# Shaping a minibinder against a bacterial peptide ABC transporter substrate-binding protein

The target is a bacterial protein annotated as the substrate-binding protein of a peptide ABC transporter, and the sequence used may be a single domain of it.

Target sequence: MRTIPEKDWKQMRSLKARVLDDACARIVTSVESIVQKREGRNHEAYLELWDLLHKEDDKIAAMFDDLKRSTAFFKLAAWQIHGLVSDSDLALFTEETQGAVKAINKYARER

The site is mostly helical. It includes the target's Phe73, Phe74, Ala100, Ile104, Tyr107 and Ala108, along with loop residues such as Arg2, Lys68 and Ser70. The binder is an 88-residue miniprotein that meets this surface chiefly through its helices 2 and 3.

Starting binder: VSRRRRRFFSALNREEYNKELEIAKKLLKKLRKKAEENGGDDEIREILEIIQEAFDDYQESDGDDDATDEAVLMEMLRILIRLARELA

Computed backbone of the complex, before any changes:
Amino acid sequence: MRTIPEKDWKQMRSLKARVLDDACARIVTSVESIVQKREGRNHEAYLELWDLLHKEDDKIAAMFDDLKRSTAFFKLAAWQIHGLVSDSDLALFTEETQGAVKAINKYARER
Amino acid sequence: VSRRRRRFFSALNREEYNKELEIAKKLLKKLRKKAEENGGDDEIREILEIIQEAFDDYQESDGDDDATDEAVLMEMLRILIRLARELA
């Protein structure tokens, strides 16, 4: 059980579209905040939008590009730690996958 | 997306990436050996096997545009370093 079970891989891929949309919704909410405050400072707001999208695109690429079975546990762990996959979402996976994700997140964090 | 990932992902140049990958492989080999000698911690053995599978897939993608994510490599290395301290 060293690789993600095939049924969990299918579950993860079925969640990808919603998880990506949720991540993008957070970004769009930040865009709305910047646009709302543009009056009298349009040049500054334009630069803030550019910086925001540039930084957030890096995070999107890291979490969602090149999704593979071999790194699936690491990607799922990243989705969880960023708050994009809830405990309820994680419960849809086998105990093996839940344990792998928890172990990765336990040892990835420094204490 | 691939061009953007390459542009923003590369905290390391290619030479540095290959060096970090080799360090991680050597450390993984040592830690797997230590974990077998200790015989006891299923969680540590499981995470080492997960990391090994990711490296095996990277080797099989040789000559292909698919490669191990640099972010995943750095996370694996961080985990391996922590495990080295716990198994010492």

All structures and binding effects here are computed estimates that experiments would have to confirm. Each mutant is made from, and compared with, the current lead, which at first is the starting binder.

## The acidic residues of helix 2

What happens when the binder's Asp57, which hydrogen-bonds to and rests against the target's Ser70, changes to Ser?

The modelled interaction stays about as strong, and the starting binder remains the current lead. Ser57 still touches Ser70 but loses the hydrogen bond, which suggests that this bond contributes little.

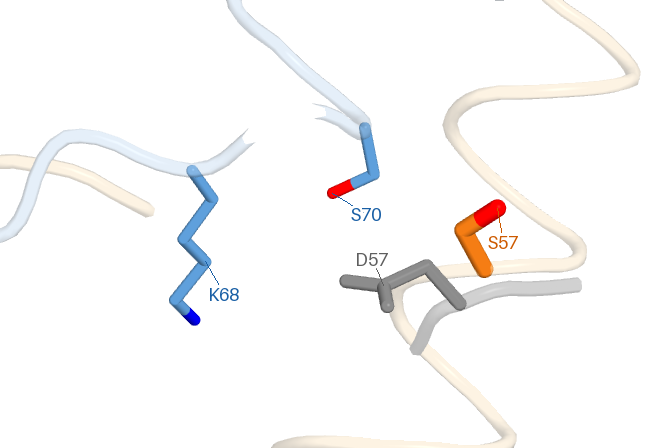
Asp57 to Ser beside the target's Lys68 and Ser70, with the old side chain gray, the new one orange and target residues blue. Throughout, dashed lines are the polar contacts of just the one model drawn; the text counts only contacts that most of the models share.

How does the binder take Phe8 to Tyr together with Glu43 to Phe? Phe8, in a loop, has no lasting target contact, while Glu43 lies against the target's Ala103 and Tyr107 and forms a salt bridge with Lys106.

This mutant is a far poorer predicted binder and is dropped. It settles into no reliable pose, so its contacts cannot be read. Phenylalanine cannot make the salt bridge, a plausible cost, but the two changes are not separated here.

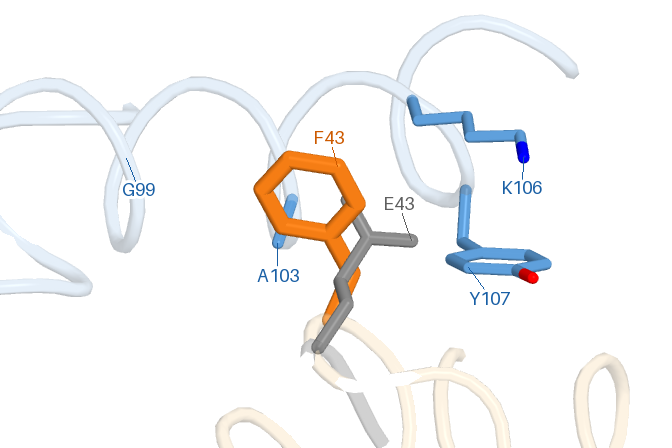
Glu43 to Phe, with the target's Ala103, Lys106 and Tyr107.

## Helix 3 and the target's C-terminal end

What comes of changing the binder's Glu75, which touches the target's Ala108 from helix 3, to Met?

The modelled interaction gets stronger, and this mutant becomes the current lead. Met75 keeps Ala108 and reaches the target's Phe74 and Ala77, while the binder's Arg78 also settles against Ala108. A flexible, nonpolar side chain probably suits this greasy patch better than a carboxylate, which is costly to strip of water.

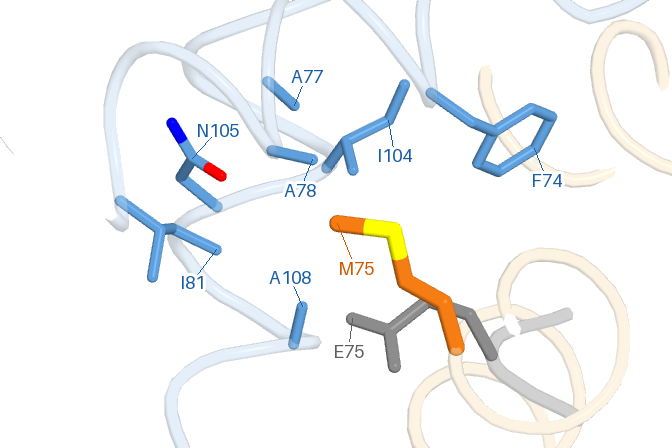
Glu75 to Met among the target's Phe74, Ala77, Ile104 and Ala108.

What about Glu53 to Thr with Arg82 to Asn? The binder's Glu53, on helix 2, touches the target's Arg2, Thr3 and Ser70. Its Arg82 lies against the target's Tyr107 and Glu110, pairs with Glu110 and hydrogen-bonds to the backbone of Tyr107 and Arg109.

The result is a better predicted binder, and both changes are carried forward. Thr53 keeps only Arg2, and Asn82 only the backbone bond to Tyr107. Shorter side chains may give up less freedom on binding, but the contacts do not explain the gain, and neither change can be credited alone.

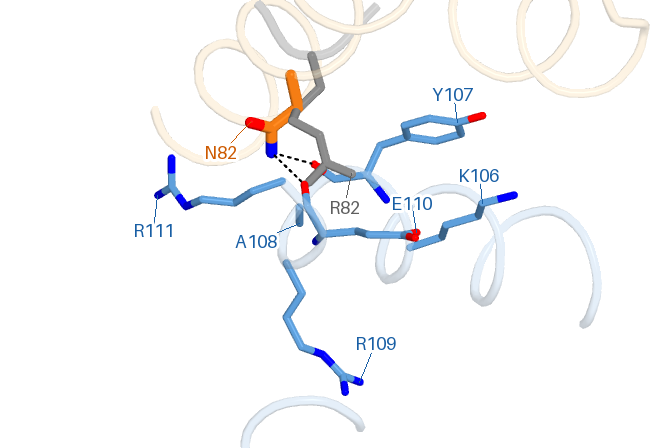
Arg82 to Asn beside the target's Tyr107, Arg109 and Glu110.

## The N-terminal loop and its helical partners

How does Arg3 to Pro fare alongside Leu83 to His? The binder's Arg3 touches the target's Asp65, and its Leu83, on helix 3, sits against the target's Tyr107.

The modelled interaction gets weaker, so neither change is kept. Pro3 has no steady partner and His83 only grazes Tyr107. The binder's Ile50 and Ile79 also lose the target's Ala100 and Phe74, respectively. A polar histidine may cover the tyrosine ring less well than leucine, though the proline could be responsible too.

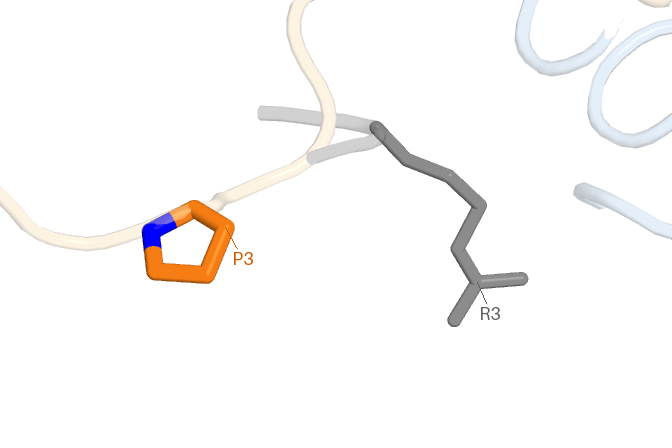
Arg3 to Pro, with the old binder laid onto the new pose and no target residue near enough to draw.

And Arg6 to Ser with Glu46 to Asp? The binder's Arg6 forms a salt bridge with the target's Asp58 and touches Ala61. Glu46, on helix 2, just brushes the target's Glu96 and Ala100.

Predicted binding is about the same, and the current lead stands. Ser6 loses its hold on the target, while Asp46 forms a salt bridge with the target's Arg2. The two effects may cancel, or both may be minor.

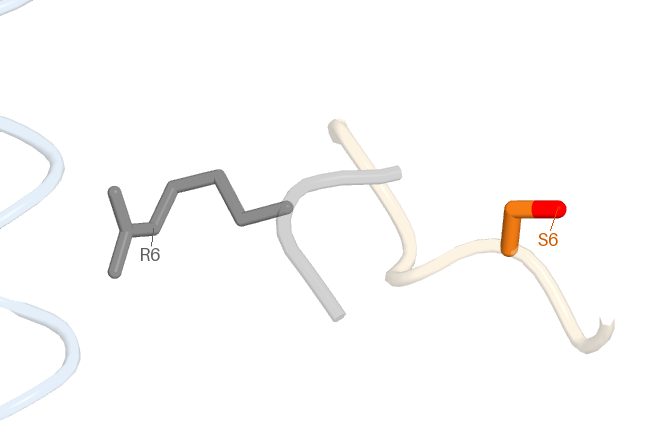
Arg6 to Ser, with the old binder overlaid on the new pose and no target residue close enough to show.

## Around the target's Phe74 and Tyr107

What follows from Ile50 to Trp and Met76 to Trp? The binder's Ile50, on helix 2, nestles against the target's Phe73, Phe74 and Ala100, and its Met76, on helix 3, also meets Phe74.

The mutant is neither a better nor a poorer predicted binder, and is set aside. Both tryptophans keep the old partners. Trp50 adds the target's Met1, Arg2 and Ile104, and Trp76 adds Thr71. However, the binder's Val72 loses Phe74 and its Ile79 loses Ile104, so the big rings may simply replace packing that their neighbours supplied.

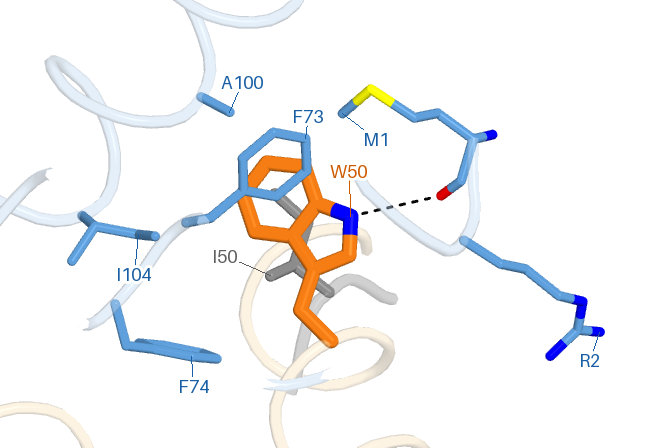
Ile50 to Trp among the target's Met1, Arg2, Phe73, Phe74, Ala100 and Ile104.

What if the binder's Leu83, lying against the target's Tyr107, becomes Ile?

The modelled interaction holds steady, and Leu83 stays. Ile83 covers the same ring, and the binder's Glu86 gains a hydrogen bond to it while its Ile79 loses the target's Ile104. Either aliphatic shape appears to serve here.

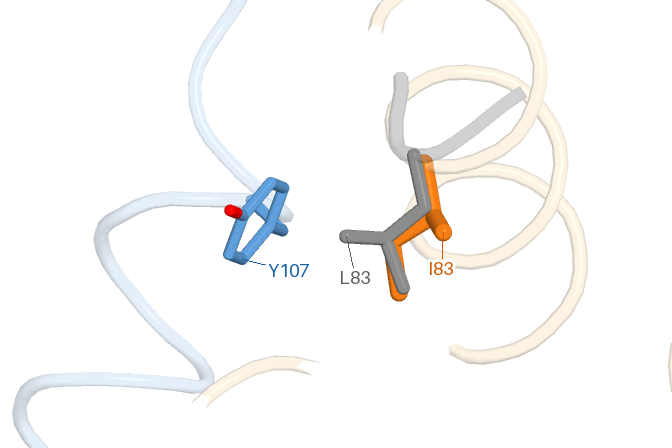
Leu83 to Ile next to the target's Tyr107.

How does the binder respond to Ala67 to Lys, in the loop before helix 3, where its backbone hydrogen-bonds to the target's Lys68?

Predicted binding hardly moves, and the change is not adopted. Lys67 makes no persistent contact, so the backbone bond seems dispensable.

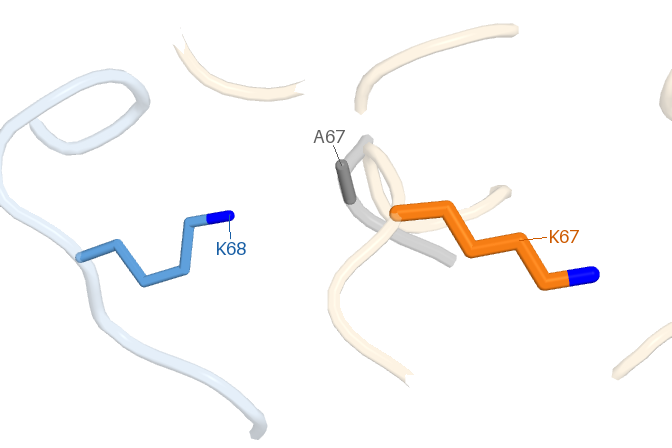
Ala67 to Lys near the target's Lys68.

What does Glu43 to Tyr do? In the current lead, the binder's Glu43 touches the target's Ala103 and Tyr107, hydrogen-bonds to Tyr107 and forms a salt bridge with Lys106.

It gives a poorer predicted binder and is discarded. Tyr43 lies against all the same residues but makes neither the salt bridge nor the hydrogen bond. As this is a single change, it suggests that the position needs polar pairing more than aromatic surface, which also fits the earlier mutant carrying Phe43.

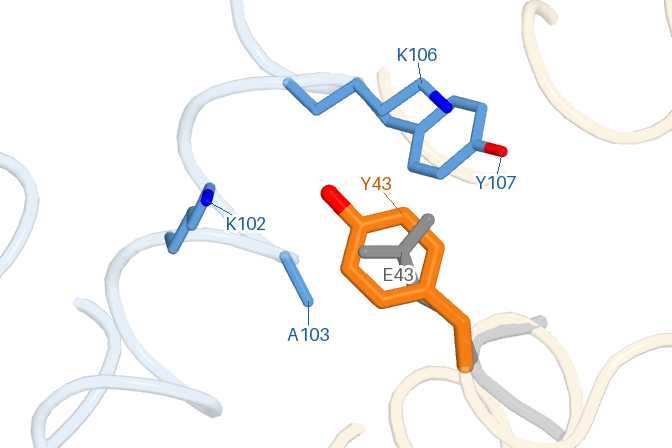
Glu43 to Tyr beside the target's Lys102, Ala103, Lys106 and Tyr107.

What is the effect of Ile44 to Thr plus Ile51 to Asn, both on the binder's helix 2? Ile44 skims the target's Tyr107, and Ile51 rests on its Phe74.

The modelled interaction gets weaker, and both isoleucines stay. Thr44 has no steady contact, and Asn51 scarcely reaches Phe74. Polar groups probably fit badly beside these rings and may also loosen the binder's own core, though the share of each change is unknown.

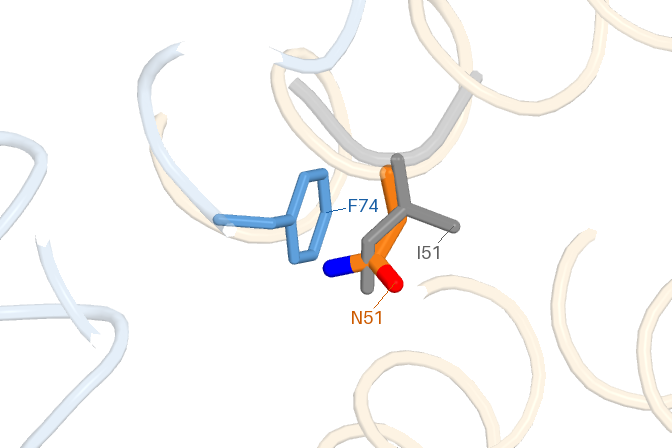
Ile51 to Asn facing the target's Phe74.

What happens with Arg78 to Lys, where the binder's arginine on helix 3 touches the target's Ala108 and hydrogen-bonds to its backbone?

The two are comparable predicted binders, so the current lead is unchanged. Lys78 reproduces both interactions, implying that either long, basic side chain will do.

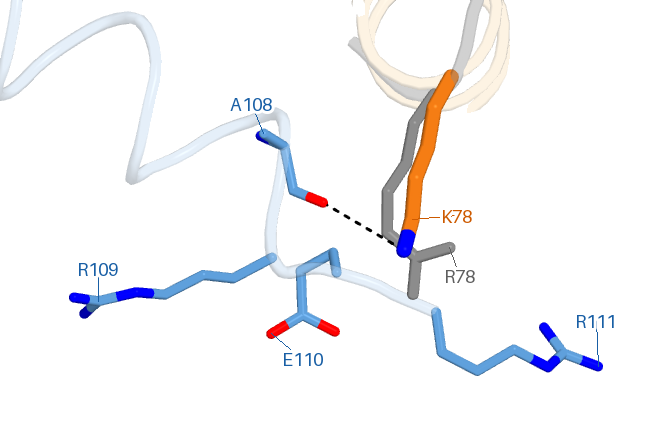
Arg78 to Lys near the target's Ala108, Arg109 and Arg111.

## The middle of helix 2

What results when the binder's Glu49, which leans on the target's Arg2, changes to Ile?

The modelled interaction is essentially unaltered, and Glu49 stays. Ile49 leans on Arg2 too, so a negative charge does not seem necessary here.

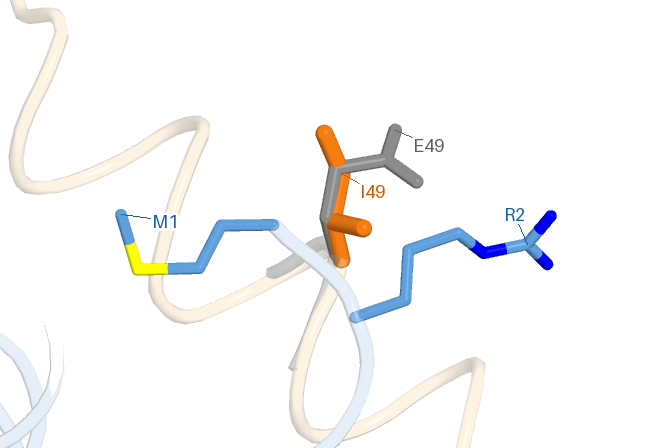
Glu49 to Ile beside the target's Met1 and Arg2.

How do Glu46 to Asn and Ile47 to Leu work together? The binder's Glu46 only brushes the target's Glu96 and Ala100, and its Ile47 touches the target's Ile104.

This mutant is a better predicted binder and takes over as the current lead. Asn46 hydrogen-bonds to the target's Arg2, and Leu47 spreads across Ala103, Ile104 and Tyr107. Leucine branches farther from the backbone, which may fill this patch better, and asparagine removes a negative charge near Glu96. Asp46 also reached Arg2 in a mutant with no net gain, but neither of the present changes is tested alone.

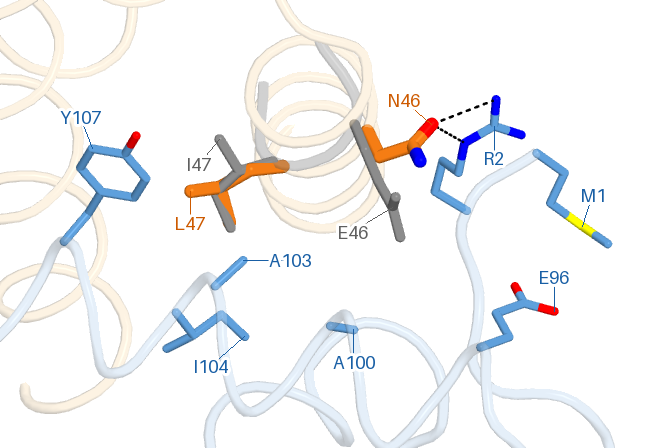
Ile47 to Leu and Glu46 to Asn, with the target's Arg2, Glu96, Ala103, Ile104 and Tyr107.

What about Leu47 to Lys with Asp57 to Glu? The binder's Leu47 covers the target's Ala103, Ile104 and Tyr107. Its Asp57 hydrogen-bonds to the target's Ser70 and now forms a salt bridge with Lys68.

The modelled interaction gets far weaker, and the mutant is dropped. No dependable pose emerges. Burying a lysine's charge in a nonpolar patch is the likelier cause, since position 57 tolerated serine earlier, but a role for Glu57 cannot be excluded.

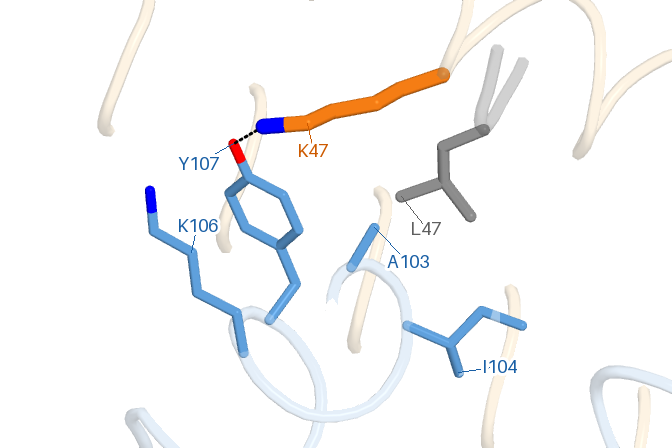
Leu47 to Lys against the target's Ala103, Ile104, Lys106 and Tyr107.

## The loops and the flanks of helix 3

What comes of Phe9 to Tyr with Arg85 to Glu? The binder's Phe9 touches the target's His54 from a loop, while its Arg85, late in helix 3, sits near the like-charged target residue Arg111.

Predicted binding stays level, and neither change is kept. Glu85 turns the repulsion into a salt bridge, while Tyr9 loses His54. These could offset each other, or both could matter little.

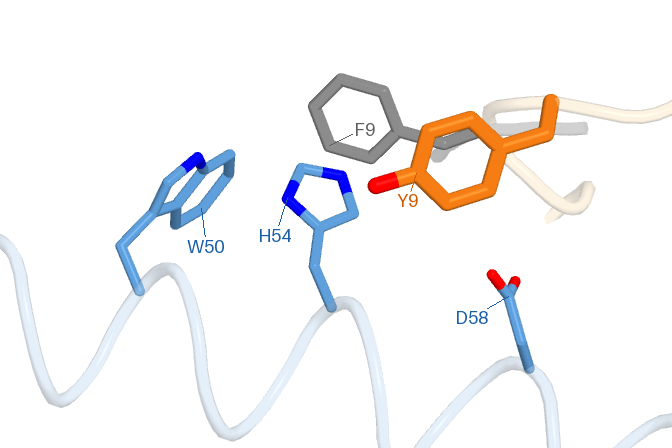
Phe9 to Tyr near the target's Trp50, His54 and Asp58.

And if Arg85 to Glu, again facing the target's Arg111, comes with Arg14 to Pro, a helix 1 position with no regular target contact?

The modelled interaction is again about as strong, leaving the current lead in place. Glu85 pairs with Arg111, Pro14 makes no steady contact, and the binder's Arg5 loses a salt bridge to the target's Asp57. Neither mutant with Glu85 gains, perhaps because a charge pair at the target's exposed terminus is worth little.

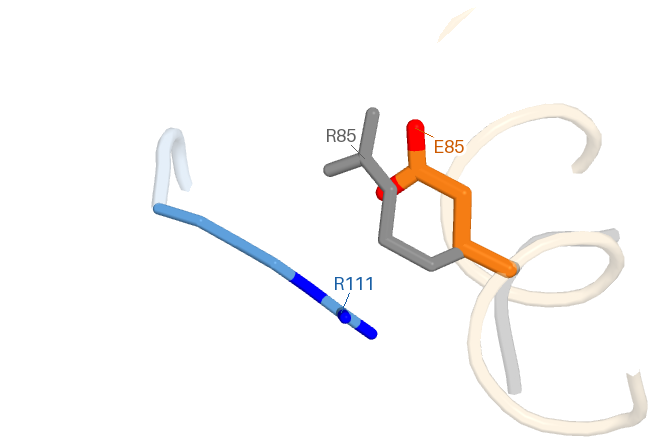
Arg85 to Glu opposite the target's Arg111.

How do the loop changes Gly40 to Ala and Asp66 to Ile fare? The binder's Gly40 has no steady partner, and its Asp66 only grazes the target's Lys68.

They make no real difference to predicted binding and are not retained. Neither new residue engages the target, which probably explains the indifference.

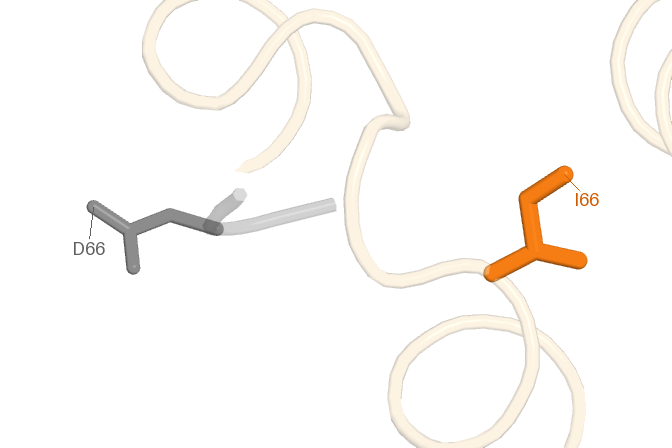
Asp66 to Ile, with the old binder laid onto the new pose and no target residue within drawing range.

What does Arg4 to Lys do alongside Met76 to Ile? The binder's Arg4, in the N-terminal loop, has no lasting target contact, and its Met76 rests on the target's Phe74.

The mutant is a similar predicted binder, so the current lead stays. Lys4 remains unengaged and Ile76 keeps Phe74. Together with the Trp76 mutant, this suggests that the position accepts hydrophobic side chains of quite different shapes.

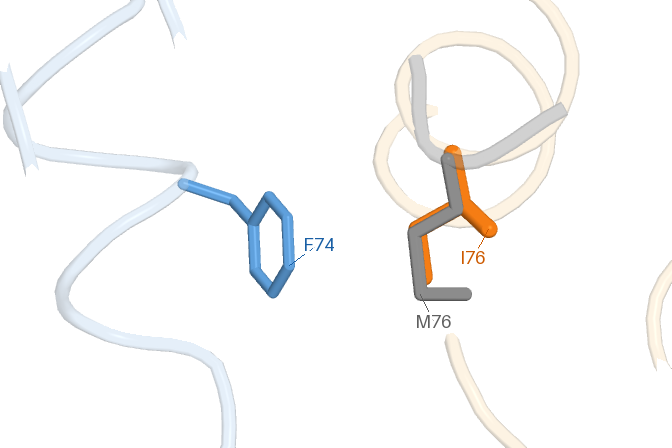
Met76 to Ile against the target's Phe74.

## The whole interface

The best design overall carries Glu46 to Asn, Ile47 to Leu, Glu53 to Thr, Glu75 to Met and Arg82 to Asn. It is a far better predicted binder than the start, and its interface is modelled with confidence.

Final binder: VSRRRRRFFSALNREEYNKELEIAKKLLKKLRKKAEENGGDDEIRNLLEIIQTAFDDYQESDGDDDATDEAVLMMMLRILINLARELA

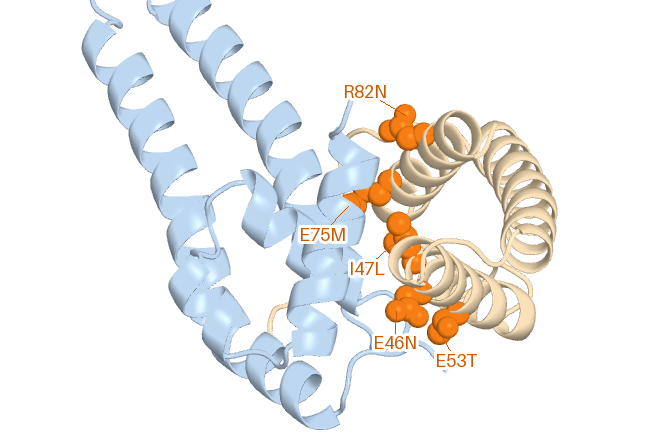
The whole final complex, with the target pale blue, the binder pale orange and side chains that differ from the start as orange spheres.

The predictions favor a continuous nonpolar face over the target's Phe73, Phe74, Ala100, Ile104, Tyr107 and Ala108. The binder supplies it through Leu47, Ile50 and Ile51 on helix 2 and Val72, Met76, Ile79 and Leu83 on helix 3. They also favor Met over Glu at binder position 75, although Met75 is not among the final model's steady contacts.

Around that face, they favor an acidic binder residue at 43 to pair with the target's Lys106. Compact polar residues also do well, each as part of a paired change: the binder's Asn46 and Thr53 by the target's Arg2, and its Asn82 at the backbone of Tyr107.

The things to avoid, on these predictions, are an aromatic ring at binder position 43 and, less certainly because other changes came with them, a charge at 47 or polar residues at 44, 51 and 83. Extra bulk at 50 and 76 and new salt bridges at the rim bring no predicted gain in the combinations tried.